# Editing a minibinder against the Spo0A C-terminal domain

The target is a sporulation initiation factor Spo0A C-terminal domain-containing protein from Eubacteriales.

Target sequence: MRKIKFEEMMRAIGQREGISASEVEREIQLAIDLGFNNRDEKVKAEWAKIPFKGERPTPQEVIEYMCKKLR

Starting binder: MAYLIFEELMKLVREIKEVLEKDPDKVDDFAESFRRDGLRELKRKLEELGEEGGEDSEEEARRIERIFRIMMRLIIILAREEVEERRAQ

Predicted structure:
């Protein structure tokens, strides 16, 4: 269910930006990596709050975190 | 340059959360204003940096701006979904 909503968001953003849903997902991952691997300790500390499995947060995990922050 | 994106995105999250708590019916108006003003401010800051760095800095600035637009759209979509969920309750 969350995956289906995730794909809809990627397509909606891509439609506005003139790129594919896959490209949107890739760009979101790039933004995550810039924050997660940032040299600034304040930036790293904020991104470290995001729960994730594996070695780095994924776009789906970041979206879930942001949903919780907005509730 | 990436630091500039993070600061503006965290500002958006904090401010839109305040709107959600005080007056959720105003989320769309706030989001439109923030998207316009935030993009303008980011472009201004990137132009200042680009004047110092030349063509490679200009290409990087365009890449950073695109990422910022994508992340803003994502956050705004999530805020709209929260408004709809609250209305359904």
């Amino acid at each position: 269910m969350r995956k289906i909503k995730f794909e809809e968001m990627m397509r909606a953003i891509g439609q506005r930006e003139g790129i594919s849903a896959s490209e949107v997902e890739r760009e979101i991952q790039l933004a995550i990596d810039l924050g997660f691997n940032n040299r600034d300790e304040k930036v790293k500390a904020e991104w470290a709050k995001i729960p994730f499995k594996g070695e780095r947060p994924t776009p789906q995990e970041v979206i879930e975190y942001m949903c919780k922050k907005l509730r | 340059m990436a630091y500039l994106i993070f600061e503006e995105l965290m500002k958006l999250v904090r401010e839109i959360k305040e709107v959600l708590e005080k007056d959720p019916d105003k989320v769309d108006d706030f989001a439109e204003s923030f998207r316009r003003d935030g993009l303008r401010e980011l472009k201004r800051k990137l132009e200042e940096l680009g004047e110092e760095g030349g063509e490679d800095s200009e290409e990087e600035a365009r890449r950073i701006e695109r990422i910022f637009r994508i992340m803003m759209r994502l956050i705004i979509i999530l805020a709209r979904e929260e408004v709809e969920e609250r209305r359904a309750q």

All structures and binding effects described here are inferred by computation, not measured.

## Round 1: L20→N/I67→V

In the starting binder, which is the current lead, L20 on helix 1 packs against target L70, and I67 on helix 3 against target A31. The L20→N/I67→V variant is predicted to be a much weaker binder and is set aside.

V67 still reaches target A31 and adds E27, but N20 finds no stable partner. Replacing a hydrophobic contact with a small polar amide is a plausible cause, though the edits are not tested separately.

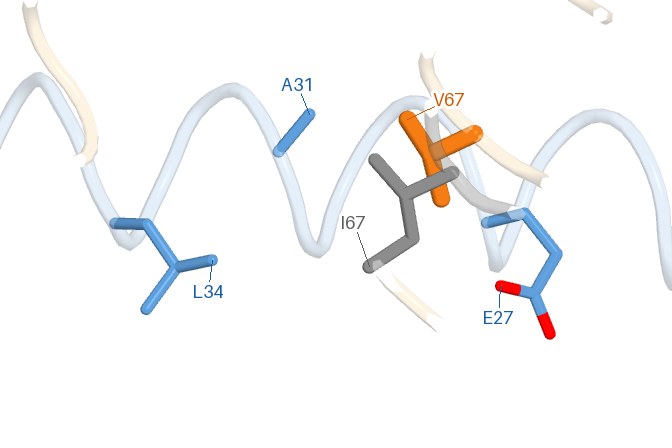
I67→V beside target E27, A31 and L34, with the old side chain gray, the new one orange and target residues blue. The close-ups each come from a single predicted structure, whose polar contacts are dashed; only those that persist from model to model count as bonds in the text.

## Round 2: Y3→V/K17→M/L78→K

Binder Y3 lies against target D40 and V43, while K17 touches target L70 and hydrogen-bonds to the R71 backbone. Binder L78 sits among target M9, I63, M66 and C67. In the model, these edits hurt binding badly, and they are dropped.

No reliable complex emerges. L78→K is a likely culprit, since burying a charge among hydrophobic side chains is costly.

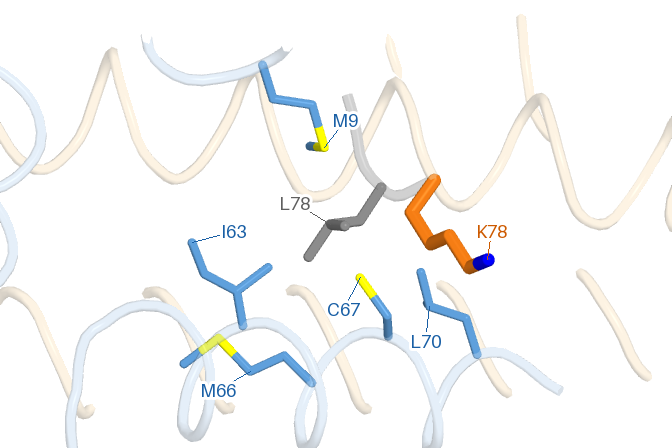
L78→K with target M9, I63, M66, C67 and L70.

## Round 3: R66→A/E82→P

On helix 3, R66 packs against target I19 and forms a salt bridge with E27, while E82 rests against target R71. For this variant, predicted affinity declines steeply, so the current lead stays.

The binding mode becomes uncertain. Alanine cannot form the salt bridge, and proline lacks the backbone NH that a helix needs, so either edit could be responsible.

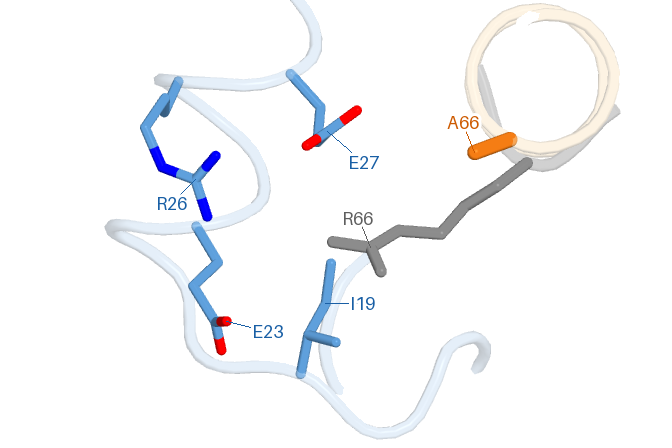
R66→A, laid onto the earlier design's pose, with target I19, E23, R26 and E27.

## Round 4: L20→I/I75→R/E82→Y

Binder L20, I75 and E82 contact target L70, M66 and R71, respectively. Against the current lead, the variant is computed to bind far more weakly and is discarded.

The model cannot place it with confidence. I75→R is the most drastic change chemically, putting a charge where a hydrophobic side chain meets methionine, but its share of the loss is unknown.

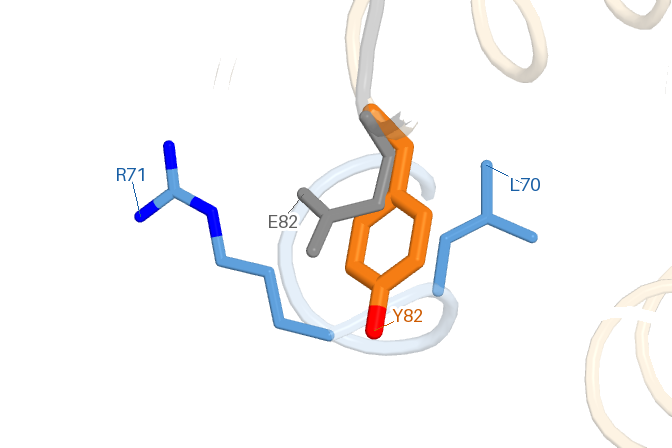
E82→Y with target L70 and R71.

## Round 5: I77→V/A79→P

Binder I77 packs against target M9 and I13, and nearby A79 only grazes target L70. Modelling indicates that the pair hurts binding severely, and neither edit is kept.

Again there is no dependable pose. Valine shortens a hydrophobic contact, while proline may kink helix 3, which carries most of the interface.

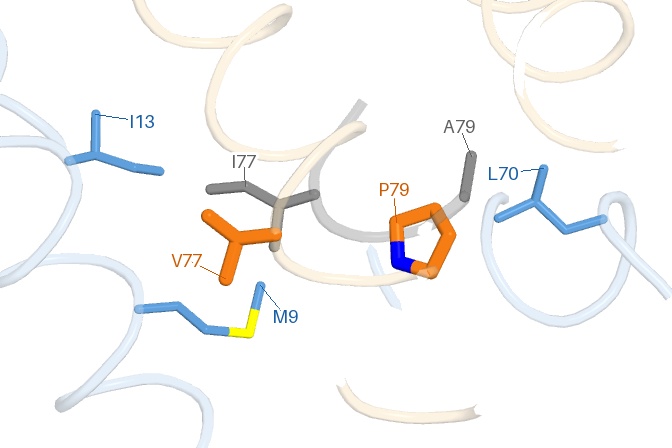
I77→V/A79→P with target M9, I13 and L70.

## Round 6: R69→N/L78→A/E81→G

Binder R69 and E81 form salt bridges with target E17 and K5, and L78 fills the patch around target M9, I63, M66 and C67. Predicted affinity declines, leaving the current lead in place.

N69 and G81 have no lasting contacts, and A78 reaches only target C67. Lost charge pairing and thinner packing probably outweigh the new contacts that binder F6 and L9 make with target M66.

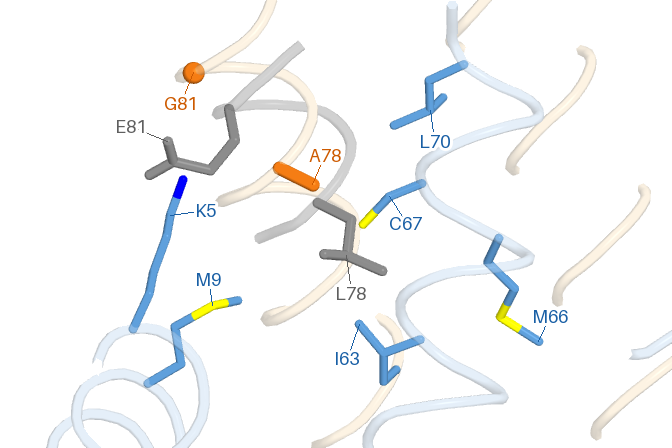
L78→A/E81→G with target K5, M9, I63, M66, C67 and L70.

## Round 7: K17→R/R86→K

Binder K17 contacts target L70 and the R71 backbone, while R86 brushes both residues. Both edits preserve charge. The variant is predicted to be a weaker binder and is not adopted.

R17 keeps the lysine's contacts, and K86 loses its marginal ones. Elsewhere, binder L78 parts from target M66, and binder M71 from target A31. These small shifts do not clearly explain the decline.

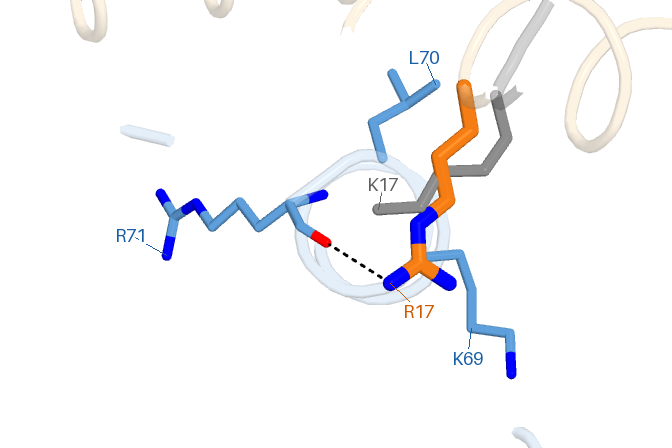
K17→R with target K69, L70 and R71.

## Round 8: F6→N/L74→M

Binder F6 packs against target V43, E46 and W47, and L74 against target I13 and I63. In the calculation, the edits neither help nor hurt binding appreciably, so the current lead is retained.

N6 keeps target V43 and hydrogen-bonds to W47, while M74 touches target M9 and I63. Position 6 apparently can do without an aromatic ring, and flexible methionine seems a reasonable substitute for leucine.

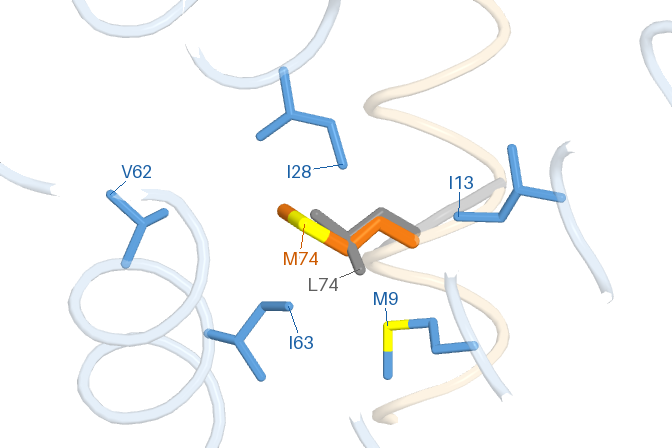
L74→M with target M9, I13, I28, V62 and I63.

## Round 9: Y3→D/E85→R

Binder Y3 rests on target D40 and V43, whereas E85, late in helix 3, has no regular partner. Predicted affinity improves greatly, and this variant becomes the current lead.

D3 hydrogen-bonds to target N38, and R85 packs against target R71. These new contacts at opposite ends of the binder may help. However, D3 also lies near the like-charged target D40, as R85 does with R71, so the contacts hardly explain a gain this large.

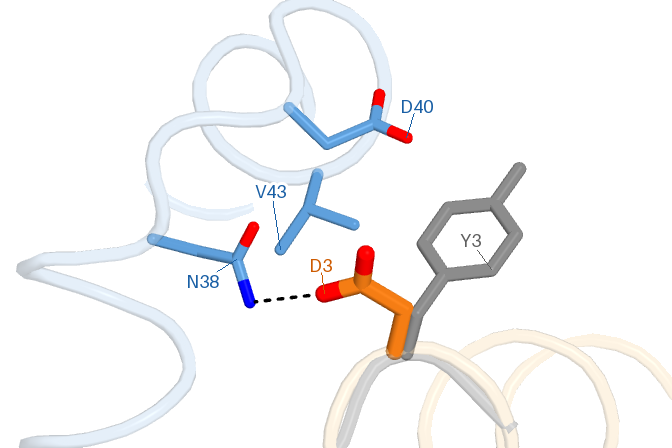
Y3→D with target N38, D40 and V43.

## Round 10: R69→K/M71→V/E81→M

Binder R69 and E81 pair with target E17 and K5, while M71 packs against target I28 and A31. The variant is expected to bind much more weakly than the current lead and is dropped.

K69 scarcely reaches target E17, V71 just grazes target A31, and M81 turns to target M9. As in round 6, loss of the salt bridges accompanies reduced hydrophobic packing, and both probably matter.

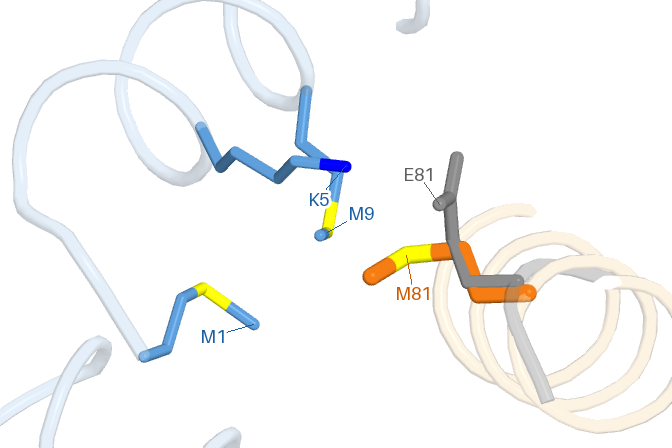
E81→M with target M1, K5 and M9.

## Round 11: M10→P/E82→Y

Binder M10, within helix 1, touches target E46, and E82 touches target R71. The edits are computed to hurt binding and are not carried forward.

P10 contacts target E46, W47 and I50, and Y82 moves to target L70. Binder E7 takes over the hydrogen bond to target N38 from D3. This rearrangement suggests that proline disturbs helix 1, although the tyrosine may also contribute.

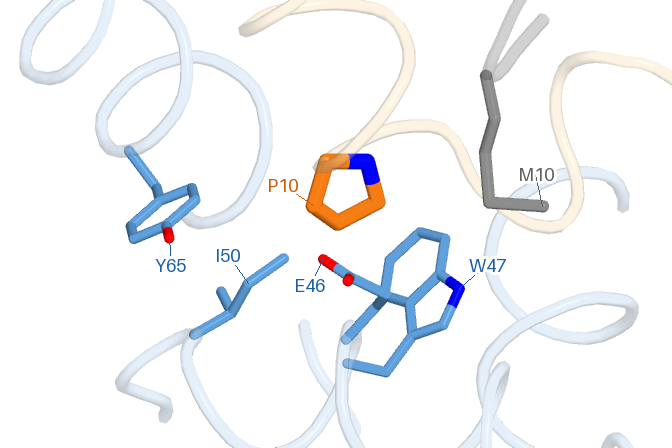
M10→P, with the old binder laid onto the new pose, beside target E46, W47, I50 and Y65.

## Round 12: D3→T/F6→S

Binder D3 hydrogen-bonds to target N38 near D40, and F6 now lies against target L34, G35, V43 and W47. Predicted affinity holds steady, and the current lead is unchanged.

T3 preserves the hydrogen bond without the negative charge, while S6 retains only target V43. As in round 8, the phenyl ring looks dispensable, though the partner edit could mask a cost.

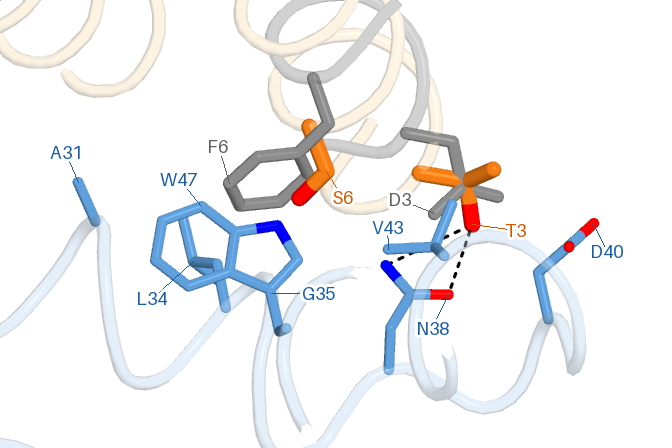
D3→T/F6→S with target L34, G35, N38, D40, V43 and W47.

## Round 13: L74→F/E81→R

Binder L74 packs against target I13 and I63, and E81 pairs with target K5. The variant is predicted to be a far weaker binder and is set aside.

F74 adds target M9 and M10, while R81 exchanges target K5 for a salt bridge with E8. Binder L78 loses target M66. The ring may crowd its neighbors, or the K5 pairing may be hard to replace. Extra contacts alone do not ensure a better fit.

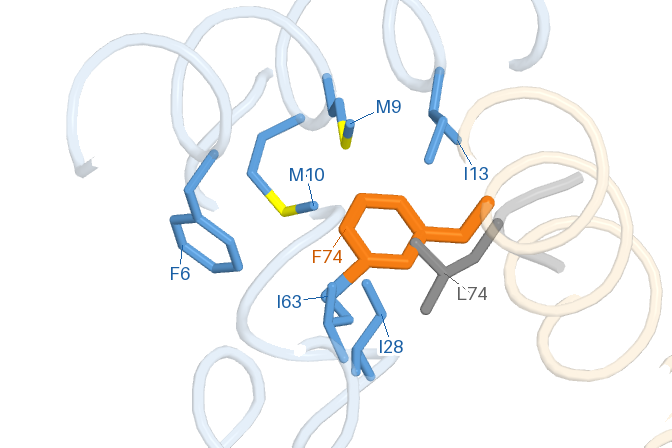
L74→F with target F6, M9, M10, I13, I28 and I63.

## Round 14: M10→H/I67→R

Binder M10 touches target E46, and I67 packs against target L30 and A31. In the model, these edits help binding, and both enter the current lead.

H10 has no consistent contact. R67 keeps the isoleucine's packing and adds a salt bridge to target E27, which binder R66 also engages. Arginine probably suits this site because its hydrocarbon stem covers the nonpolar surface while its tip reaches the acid, though its effect is not isolated.

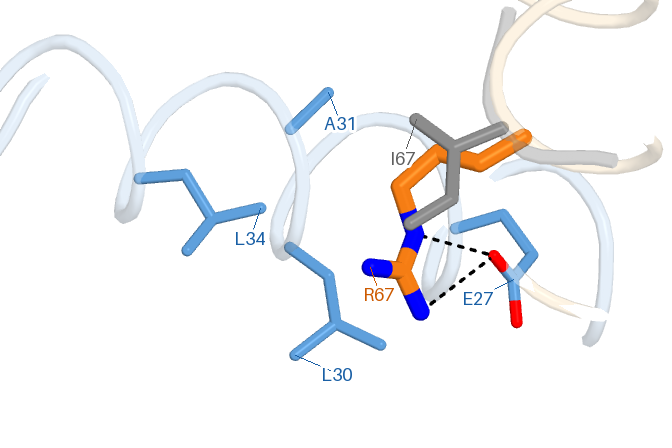
I67→R with target E27, L30, A31 and L34.

## Round 15: F6→M/I70→V/R73→H

Binder F6 contacts target L34, G35, V43 and W47, and I70 contacts target I13, E27 and I28. Binder R73 forms a salt bridge with target E17 but sits close to the positive R16. Predicted affinity improves, making this variant the current lead.

M6 and V70 preserve most of the packing. H73 hydrogen-bonds to target E17, and binder H10 now packs on target V43 and hydrogen-bonds to W47, although D3 loses target N38. Better seating of helix 1 or less repulsion from target R16 could underlie the gain.

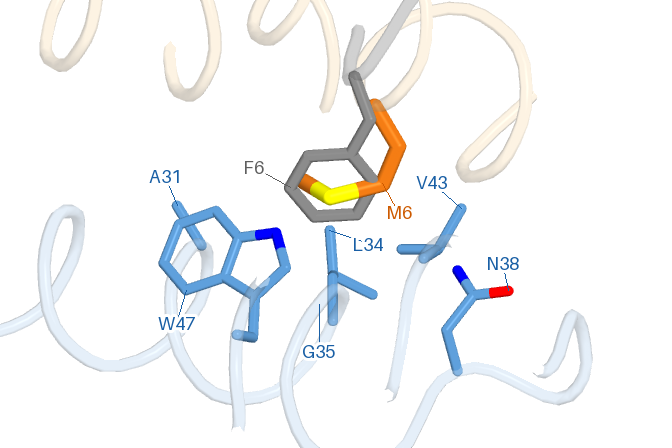
F6→M with target L34, G35, V43 and W47.

## Round 16: A2→G/H73→R

Binder A2 packs against target L34, and H73 against target I13, R16 and E17. The variant is predicted to be about as effective a binder as the current lead, which is kept.

G2 nearly loses target L34, but binder I5 picks it up. R73 restores both the salt bridge to target E17 and the repulsion from R16. This suggests that histidine was not the main source of the previous gain.

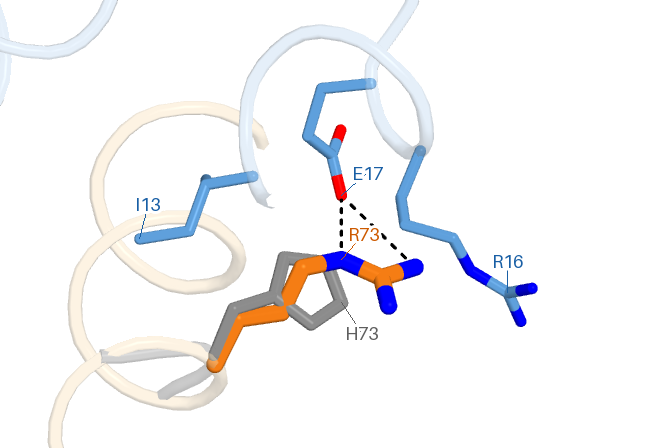
H73→R with target I13, R16 and E17.

## Round 17: R67→D/R86→Y

Binder R67 pairs with target E27 and covers L30 and A31, while R86 hydrogen-bonds to the backbone of target L70. The edits are computed to hurt binding greatly and are discarded.

D67 loses the packing and places a negative charge beside target E27, and Y86 has no steady partner. Binder H10 also loses target V43 and W47. Turning attraction into repulsion is a likely cause, consistent with round 14.

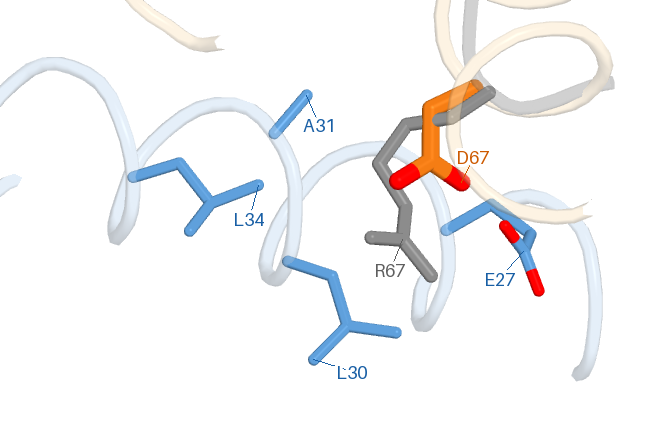
R67→D with target E27, L30, A31 and L34.

## Round 18: L20→Y/L74→E

Binder L20 rests on target L70, and L74 sits among target M9, I13, I28 and I63. Predicted affinity declines sharply, and the current lead stands.

No trustworthy pose is found. A carboxylate in this hydrophobic pocket is probably very costly, and the bulkier tyrosine may add to the loss.

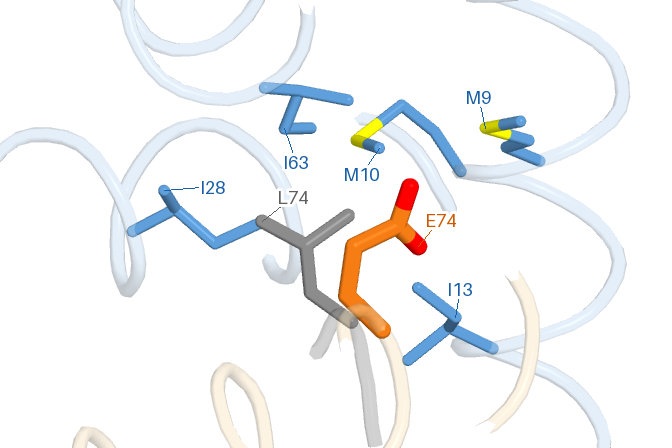
L74→E with target M9, M10, I13, I28 and I63.

## The final design

The best design comes from round 15 and carries Y3→D/F6→M/M10→H/I67→R/I70→V/R73→H/E85→R. It is predicted to bind far better than the starting binder, with a confidently modelled interface.

Final sequence: MADLIMEELHKLVREIKEVLEKDPDKVDDFAESFRRDGLRELKRKLEELGEEGGEDSEEEARRIERRFRVMMHLIIILAREEVERRRAQ

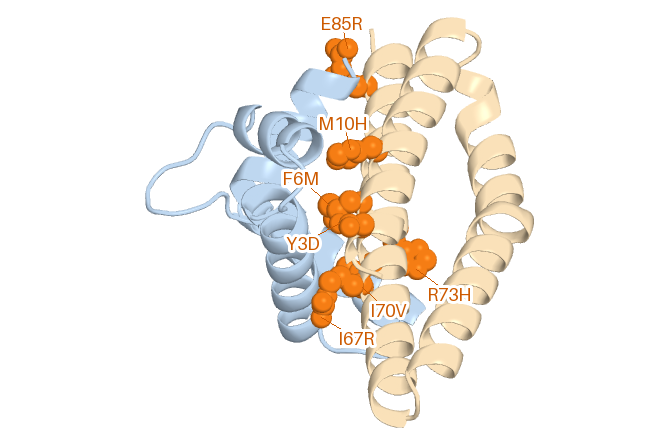
The final complex, with the target pale blue, the binder pale orange and side chains that differ from the start as orange spheres.

## What this target wants from a binder

The predictions favor a hydrophobic face on helix 3, with binder positions 70, 71, 74, 77 and 78 covering target M9, I13, I28, A31, I63 and M66. Medium-sized side chains suit it: valine or isoleucine at 70, methionine at 71, leucine or methionine at 74, isoleucine at 77 and leucine at 78.

Around that face, they favor complementary charges: binder R66 and R67 for target E27, R69 for target E17, and E81 for target K5. Position 73 accepts histidine or arginine. On helix 1, the preferred design keeps L20 against target L70 and H10 against target W47, while position 6 is permissive. D3 and R85 together bring the largest predicted gain, for reasons that remain unclear.

Because the edits come in groups, the cautions are also inferences. The predictions argue against charges at binder positions 74, 75 and 78, an aromatic ring at 74, an acid facing target E27, removal of the flanking salt bridges, and proline within the binding helices.